# Mutating an antibody Fv against an SRPBCC family protein

The target was an SRPBCC family protein from Pseudomonadota.

Target sequence: MTIVVTDFIKAPIERVWMIVADFSGLKRWHPEVVQCETVGHGVGALRTVHFRDWWATERLERLDGLEHVIKYTVVECSRVANIGVKGCITLTPLSAESTRIDWVAGLDARSEHAADVNMALKAYYPTRIGHLKAALGLLG

Starting Fv (H: marks heavy-chain and L: light-chain residues, numbered sequentially along each chain): VH: EVQLVQSGRGLVRPGGSLRLSCAASGFTFSLSQMSWVRQGPGMGLEWVSTITQLGRKTYYVDSVKGRFTISRDNSKDTLFLHMTSLRAEDTAVYYCAKHGTGPDSAPSFDSWGQGTLVTVSS VL: DIVMTQSPSTLSASVGDRVTITCRASQSIYDILAWYQQKPGKAPKLLMYKASNLHTGVPSRFSGSGSGTEFTLTISSLQTDDFATYYCQKDHLGKFTFGPGTKVEIK

Here is the predicted structure of the unmutated complex.
Amino acid sequence: MTIVVTDFIKAPIERVWMIVADFSGLKRWHPEVVQCETVGHGVGALRTVHFRDWWATERLERLDGLEHVIKYTVVECSRVANIGVKGCITLTPLSAESTRIDWVAGLDARSEHAADVNMALKAYYPTRIGHLKAALGLLG
Amino acid sequence: EVQLVQSGRGLVRPGGSLRLSCAASGFTFSLSQMSWVRQGPGMGLEWVSTITQLGRKTYYVDSVKGRFTISRDNSKDTLFLHMTSLRAEDTAVYYCAKHGTGPDSAPSFDSWGQGTLVTVSS
Amino acid sequence: DIVMTQSPSTLSASVGDRVTITCRASQSIYDILAWYQQKPGKAPKLLMYKASNLHTGVPSRFSGSGSGTEFTLTISSLQTDDFATYYCQKDHLGKFTFGPGTKVEIK
């Protein structure tokens, strides 16, 4: 049971994409990130993101600048229940100055942790999109 | 039951090398972070090194960087510590330790091996 | 680097006493602190994690509290099995540090 978070951003799609697609640059705009370390480039690259009290390593699975799709998988995590979470962000242009963001994520439904983890992601991702809006100079 | 069974031999001269091993059972090894912690004679505990579940990240206390290498073989459920350029101050009991896997227990060591004494002396 | 201290370094007590051990960090570590018990010649045992969570199988006479820079471990009524050395331990960005230990001895 994956979750979907949808929001609308008052910025051109290419401005939004430059932030979302920057796999190694998360610390520059995400205020809760204490450290971000990246190994490799493009599909197969790994980023280890440290927050105050937890960390995750994510593998880049897809980075498609024509379709504005980025996919990732959590491959290691201090919160073991989160290992295997897959995420996909898709941007859709609504106008020259407006972009739709769809964030689809979750654990496989066969995981005993799926319900709790997916509910936590659904509660958290609107805040993450708020950080993205702030990085674009928008008031959220 | 979680078990961490250590092997390896512990008497070397300064500058020497030694490899410690820790065989794991009773839990899913590849889902757990693993660490080495040492204790010198009459001393407190000192964290030495940590390795993540797939071994993609390793961490070391500054005093052992460049000399010690932590590794794991998830196909054999075994943790290793390869020590080189050994010094007298590396003399200690070395414990392997399993990190917790619950929601809040990953920063803690919830199971420990029996310890391996390593003595570095001329 | 974050420095961990413990007080007292040694504590003499009798069976039945209430014992409190303090751990301090030089910077905030939030609630990311664990406590361990170690008896001579034995591996440490986990007592508490995340400051106040009791590890499975640990007697309820043990409790932990604190956040930020100051943490306590309390034994409400000391038993003969509790004479040991106690260590606090932090995790900060994947680096771990133990406190210097507090030895609890028979009075």

All structures and binding outcomes here were computed, and none was measured.

1. The first mutant was H:Pro103→Trp/L:Gly94→Thr. In the starting design, the CDR-H3 proline only grazed target Arg79, and the CDR-L3 glycine only grazed target His50. The mutant was a poorer predicted binder, so the starting design stayed. It could not be placed reliably on the target, which left no contacts to explain the loss.

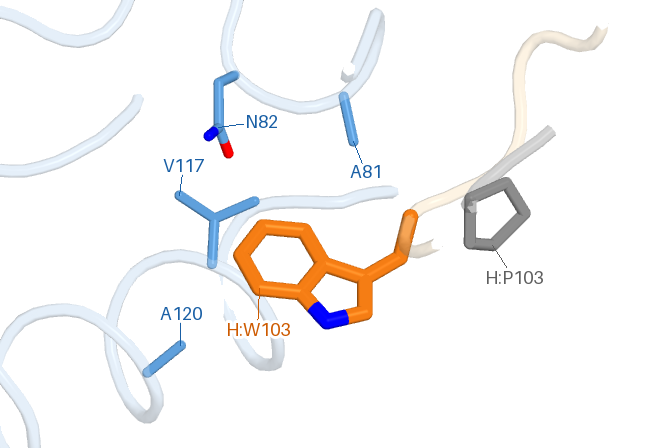
H:Pro103→Trp with target Ala81, Asn82, Val117 and Ala120, showing the old side chain in gray, the new one in orange and target residues in blue. Dashes in these pictures mark polar contacts in a single prediction; the description keeps to bonds found in a majority of the models.

2. H:Arg56→Phe/L:Tyr30→Asp came next. The CDR-H2 arginine had rested against target Leu46 and Glu76, close to the like charge of target Arg59, while the CDR-L1 tyrosine lay against target Arg52. This pair gave a far better predicted binder and became the best design so far. H:Phe56 packed against target Leu46, Val75 and Glu76, with a hydrogen bond from its backbone to that glutamate, and L:Asp30 formed a salt bridge with target Arg52. H:Lys57 also gained contact with target Thr48, although H:Gln53 lost its backbone hydrogen bond to target Glu76. Relieving repulsion, covering a hydrophobic patch and pairing opposite charges could all have helped, but the two mutations were not tested apart.

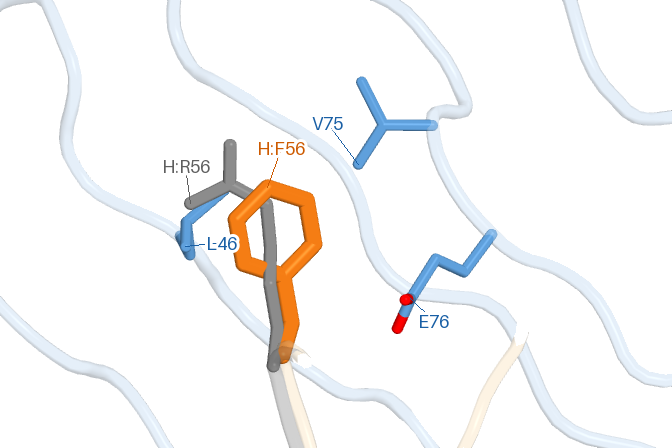
H:Arg56→Phe with target Leu46, Val75 and Glu76.

3. H:Phe56→Ala/L:Ile32→Leu changed the new ring over target Leu46, Val75 and Glu76, along with a CDR-L1 isoleucine that touched target Asp53. The result was a far poorer predicted binder than mutant 2 and was dropped. No dependable binding pose emerged. Alanine may have been too small to cover the hydrophobic patch, though the altered branching at L:32 could also have mattered.

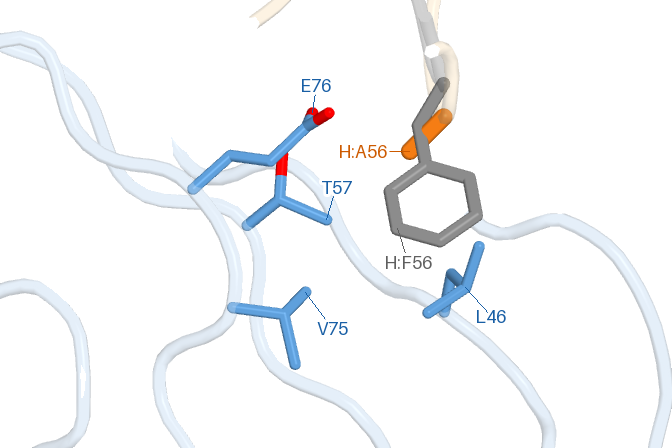
H:Phe56→Ala with target Leu46, Thr57, Val75 and Glu76.

4. In H:Leu54→Tyr/L:Asp30→Gly, the outgoing CDR-H2 leucine had met target Glu76 through packing and a backbone hydrogen bond, and the aspartate had paired with target Arg52. Compared with mutant 2, this was a poorer predicted binder, and it was not kept. H:Tyr54 preserved the leucine's interactions, whereas L:Gly30 made no lasting contact. The missing salt bridge was therefore the likelier cause, although a cost from the tyrosine could not be excluded.

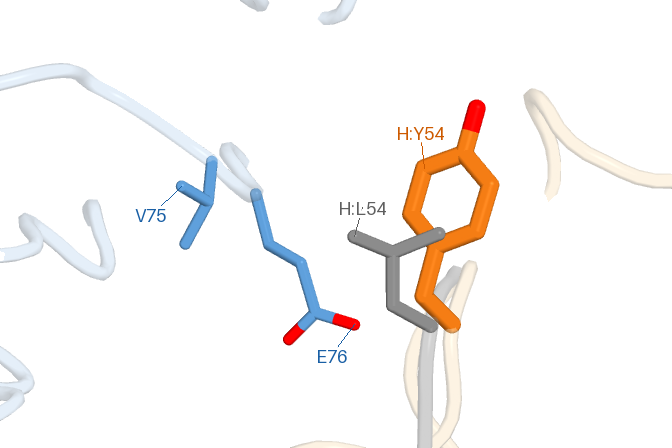
H:Leu54→Tyr beside target Val75 and Glu76.

5. H:Gln33→Trp/L:Ile32→Pro replaced a CDR-H1 glutamine that leaned on target Trp55 and the isoleucine that contacted target Asp53. A far poorer predicted binder resulted, leaving mutant 2 in place. The modelled complex was too uncertain for its contacts to be read. On general grounds, tryptophan might have crowded the interface, or proline might have distorted CDR-L1 by restricting its backbone.

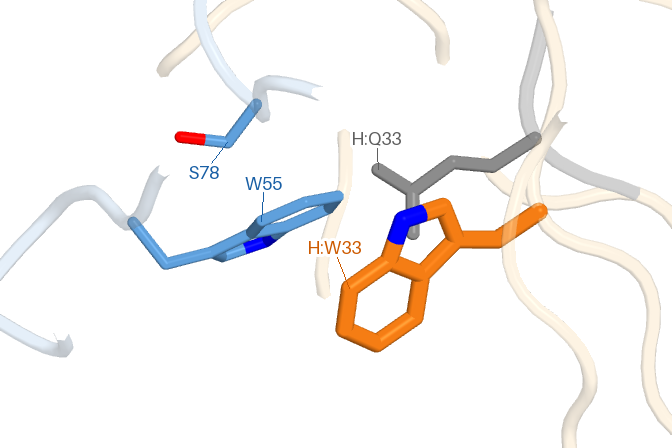
H:Gln33→Trp with target Trp55 and Ser78.

6. H:Gln33→Glu/H:Phe56→Tyr revisited the glutamine on target Trp55 and the ring on target Leu46, Val75 and Glu76. It was neither a better nor a poorer predicted binder to any clear degree, so mutant 2 remained the best design so far. Both new residues kept the old contacts. Elsewhere, L:Asp31 gained a salt bridge with target Arg52, and H:Ala106 lost contact with target Ser78. Each replacement resembled its predecessor in shape, which probably explained the tolerance.

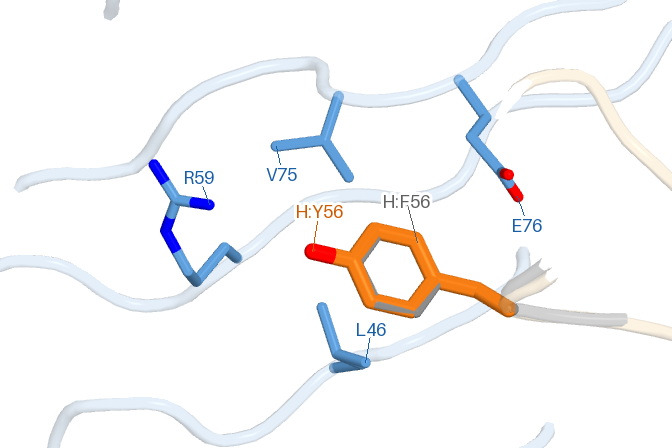
H:Phe56→Tyr with target Leu46, Arg59, Val75 and Glu76.

7. H:Gln53→His/H:Phe56→Tyr combined the same ring swap with another CDR-H2 mutation. The glutamine had touched target Glu76 and Ile83 and hydrogen-bonded to the backbone of target Cys77. The mutant was a far poorer predicted binder than mutant 2 and was discarded. H:His53 lay against target Trp55 and Ile83 without the glutamine's hydrogen bond. Although H:Tyr56 added a hydrogen bond to target Arg59, H:Gln33, H:Thr101 and H:Ala106 came away from target Trp55, Val80 and Ser78, respectively. Since the tyrosine had been tolerated in mutant 6, the histidine was the main suspect, though it was never tested alone.

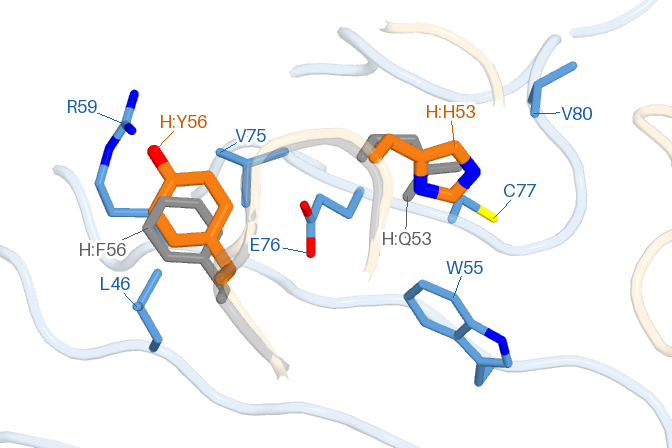
H:Gln53→His/H:Phe56→Tyr with target Leu46, Trp55, Arg59, Val75, Glu76, Cys77 and Val80.

8. H:Thr101→Asp/L:Leu93→Thr altered a CDR-H3 threonine that sat against target Val80 and a CDR-L3 leucine that sat against target His50. Together they made a poorer predicted binder, and mutant 2 stood. H:Asp101 still touched target Val80, L:Thr93 contacted target His50 and hydrogen-bonded to target Gln35, and H:Pro103 settled against target Arg79. These contacts did not explain the decline. Placing a charge beside a valine, or giving up the leucine's hydrophobic surface, may have outweighed the gains.

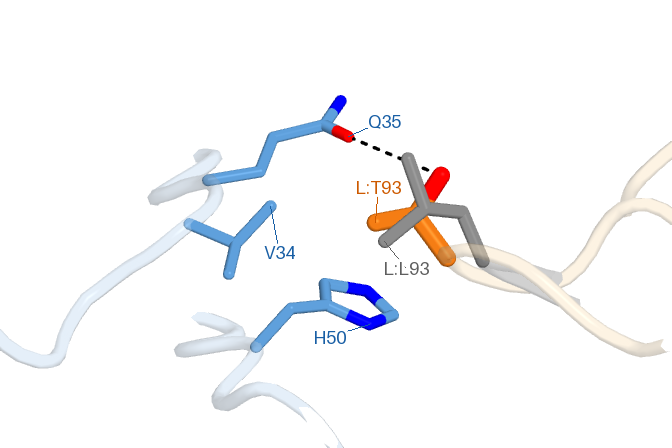
L:Leu93→Thr with target Val34, Gln35 and His50.

9. The single mutation H:Thr52→Arg replaced a CDR-H2 residue that packed against target Trp55 and hydrogen-bonded to target Glu76. It produced a far poorer predicted binder than mutant 2 and was rejected. No reliable pose was found. Arginine can pair with glutamate, but its long side chain probably did not fit the space occupied by a small hydroxyl-bearing residue.

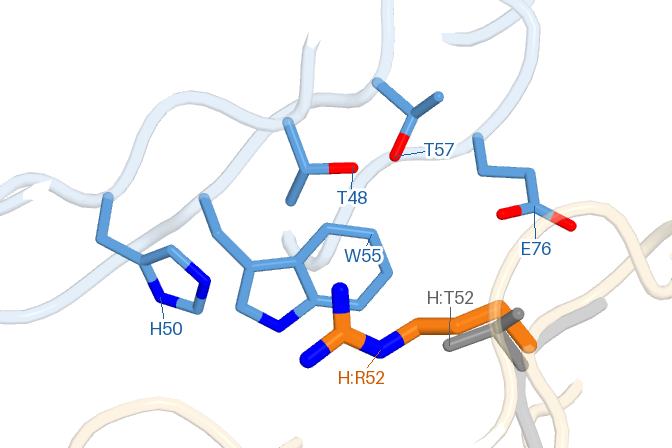
H:Thr52→Arg with target Thr48, His50, Trp55, Thr57 and Glu76.

10. H:Phe56→Leu/H:Pro107→His exchanged the ring on target Leu46, Val75 and Glu76 and a CDR-H3 proline that had no consistent contact with the target. This mutant was a better predicted binder than mutant 2, and both mutations were carried forward. H:Leu56 retained the ring's contacts, so aromaticity appeared unnecessary there. H:His107 reached target Asp53 and hydrogen-bonded to its backbone, while H:Gln53 recovered its own backbone hydrogen bond to target Glu76. The gain could have come from the new CDR-H3 contact, a more comfortably seated CDR-H2, or both.

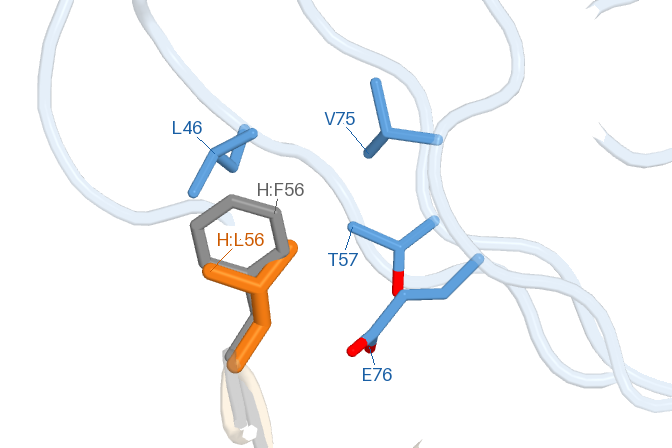
H:Phe56→Leu with target Leu46, Thr57, Val75 and Glu76.

11. H:Gly55→Arg added a side chain at a CDR-H2 position whose backbone hydrogen-bonded to target Glu76. Against mutant 10 it was a poorer predicted binder, so the glycine stayed. The backbone bond survived and no salt bridge appeared, leaving no obvious cause among the contacts. The loop may have favored a backbone conformation that glycine adopts more easily than other residues.

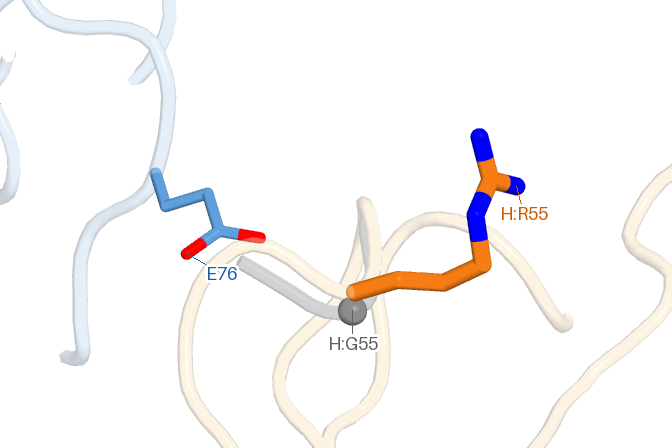
H:Gly55→Arg beside target Glu76.

12. L:Asp91→Tyr changed a CDR-L3 aspartate that made no persistent contact with the target. With this mutation alone, the Fv was a better predicted binder than mutant 10 and became the best design so far. The tyrosine only brushed target His50 and Trp55, so direct contacts explained little. It may have filled space near those rings, or removed a charge that was poorly accommodated near the interface.

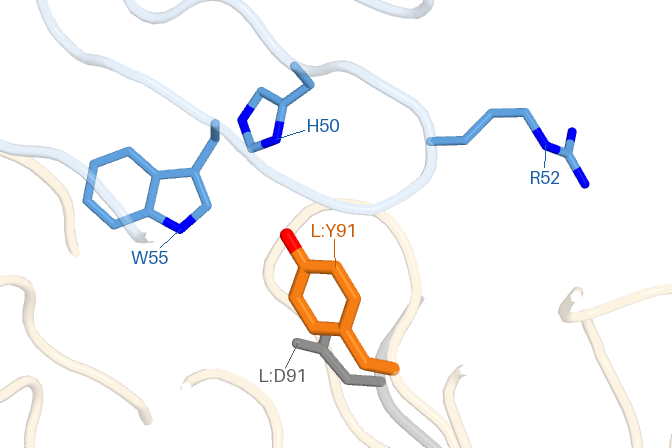
L:Asp91→Tyr with target His50, Arg52 and Trp55.

13. L:Leu93→Ile swapped the leucine, which by then touched target Val34 as well as His50, for its isomer. The mutant was about as good a predicted binder as mutant 12 and was not adopted. Isoleucine kept those contacts and also reached target Gln35. Similar size and hydrophobicity seemed to matter more here than the position of the branch.

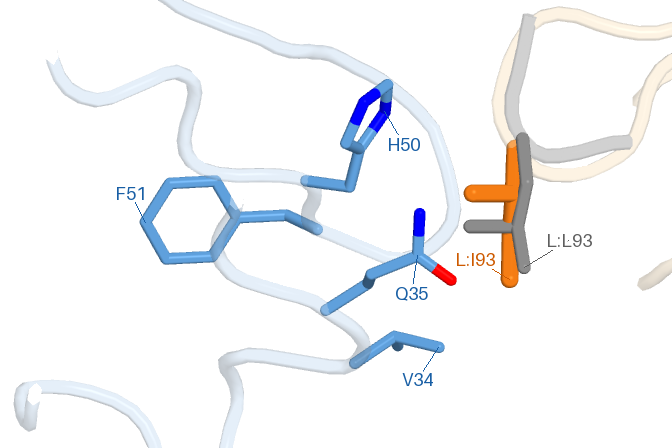
L:Leu93→Ile with target Val34, Gln35, His50 and Phe51.

14. H:Gly55→Leu/H:Leu56→His changed neighbors that both hydrogen-bonded to target Glu76 through their backbones, with the leucine also covering target Leu46 and Val75. The outcome was a far poorer predicted binder than mutant 12, and neither mutation was kept. H:Leu55 held its backbone bond and packed against target Leu46, Thr57, Val75 and Glu76, but H:His56 was left with only a glancing contact to that glutamate. H:Tyr59 also lost a hydrogen bond to target His50. The loop had probably shifted, so covering the patch from the adjacent position did not replace the original arrangement.

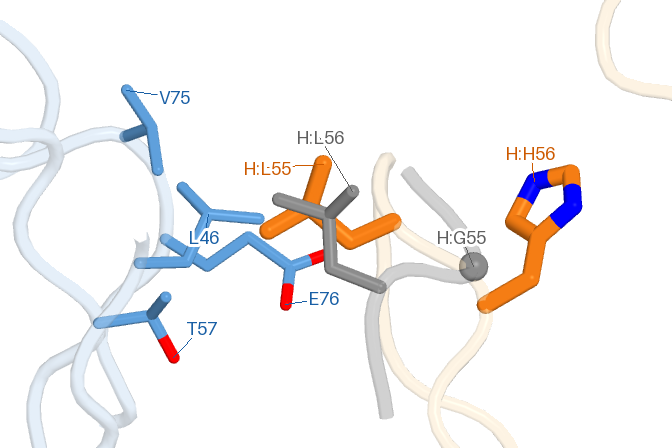
H:Gly55→Leu/H:Leu56→His with target Leu46, Thr57, Val75 and Glu76.

The best design overall was mutant 12, which differed from the start by H:Arg56→Leu/H:Pro107→His/L:Tyr30→Asp/L:Asp91→Tyr. It was a far better predicted binder than the starting Fv, and its interface was modelled with confidence.

Final sequence: VH: EVQLVQSGRGLVRPGGSLRLSCAASGFTFSLSQMSWVRQGPGMGLEWVSTITQLGLKTYYVDSVKGRFTISRDNSKDTLFLHMTSLRAEDTAVYYCAKHGTGPDSAHSFDSWGQGTLVTVSS VL: DIVMTQSPSTLSASVGDRVTITCRASQSIDDILAWYQQKPGKAPKLLMYKASNLHTGVPSRFSGSGSGTEFTLTISSLQTDDFATYYCQKYHLGKFTFGPGTKVEIK

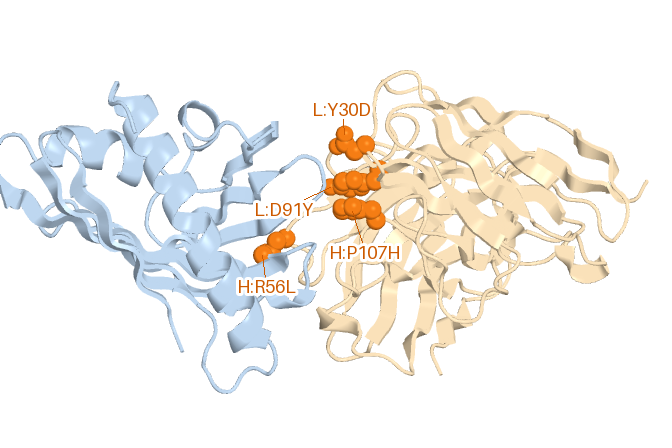
The whole final complex, with the target in pale blue, the binder in pale orange and the side chains that differ from the start as orange spheres.

Against this target, the predictions favored an interface built around CDR-H2 and target Glu76, which took hydrogen bonds from H:Thr52 and from the backbone of H:Gln53 through H:Leu56. The preferred loop had a small hydroxyl residue at H:52, glutamine at H:53 to reach the backbone of target Cys77, and glycine at H:55. At H:56 it had a sizeable hydrophobic residue, such as leucine or phenylalanine, over target Leu46 and Val75. In the final model, H:Lys57 also paired with target Glu37, H:Tyr59 bonded to target His50, H:Gln33 lay against target Trp55, and H:Leu31 and H:Thr101 met target Val80.

Around that core, the favored designs had an acidic residue at L:30 for target Arg52 and histidine at H:107 for the backbone of target Asp53, although each arrived with a second mutation. Tyrosine at L:91 was the only improvement shown in isolation, and either leucine or isoleucine suited L:93.

The predictions argued against arginine at H:52 or H:55, despite the nearby glutamate. Less certainly, because the evidence came from paired mutations, they disfavored arginine, alanine or histidine at H:56, histidine at H:53, tryptophan at H:33 and replacement of L:Ile32. Extra hydrogen bonds did not by themselves ensure a better predicted binder.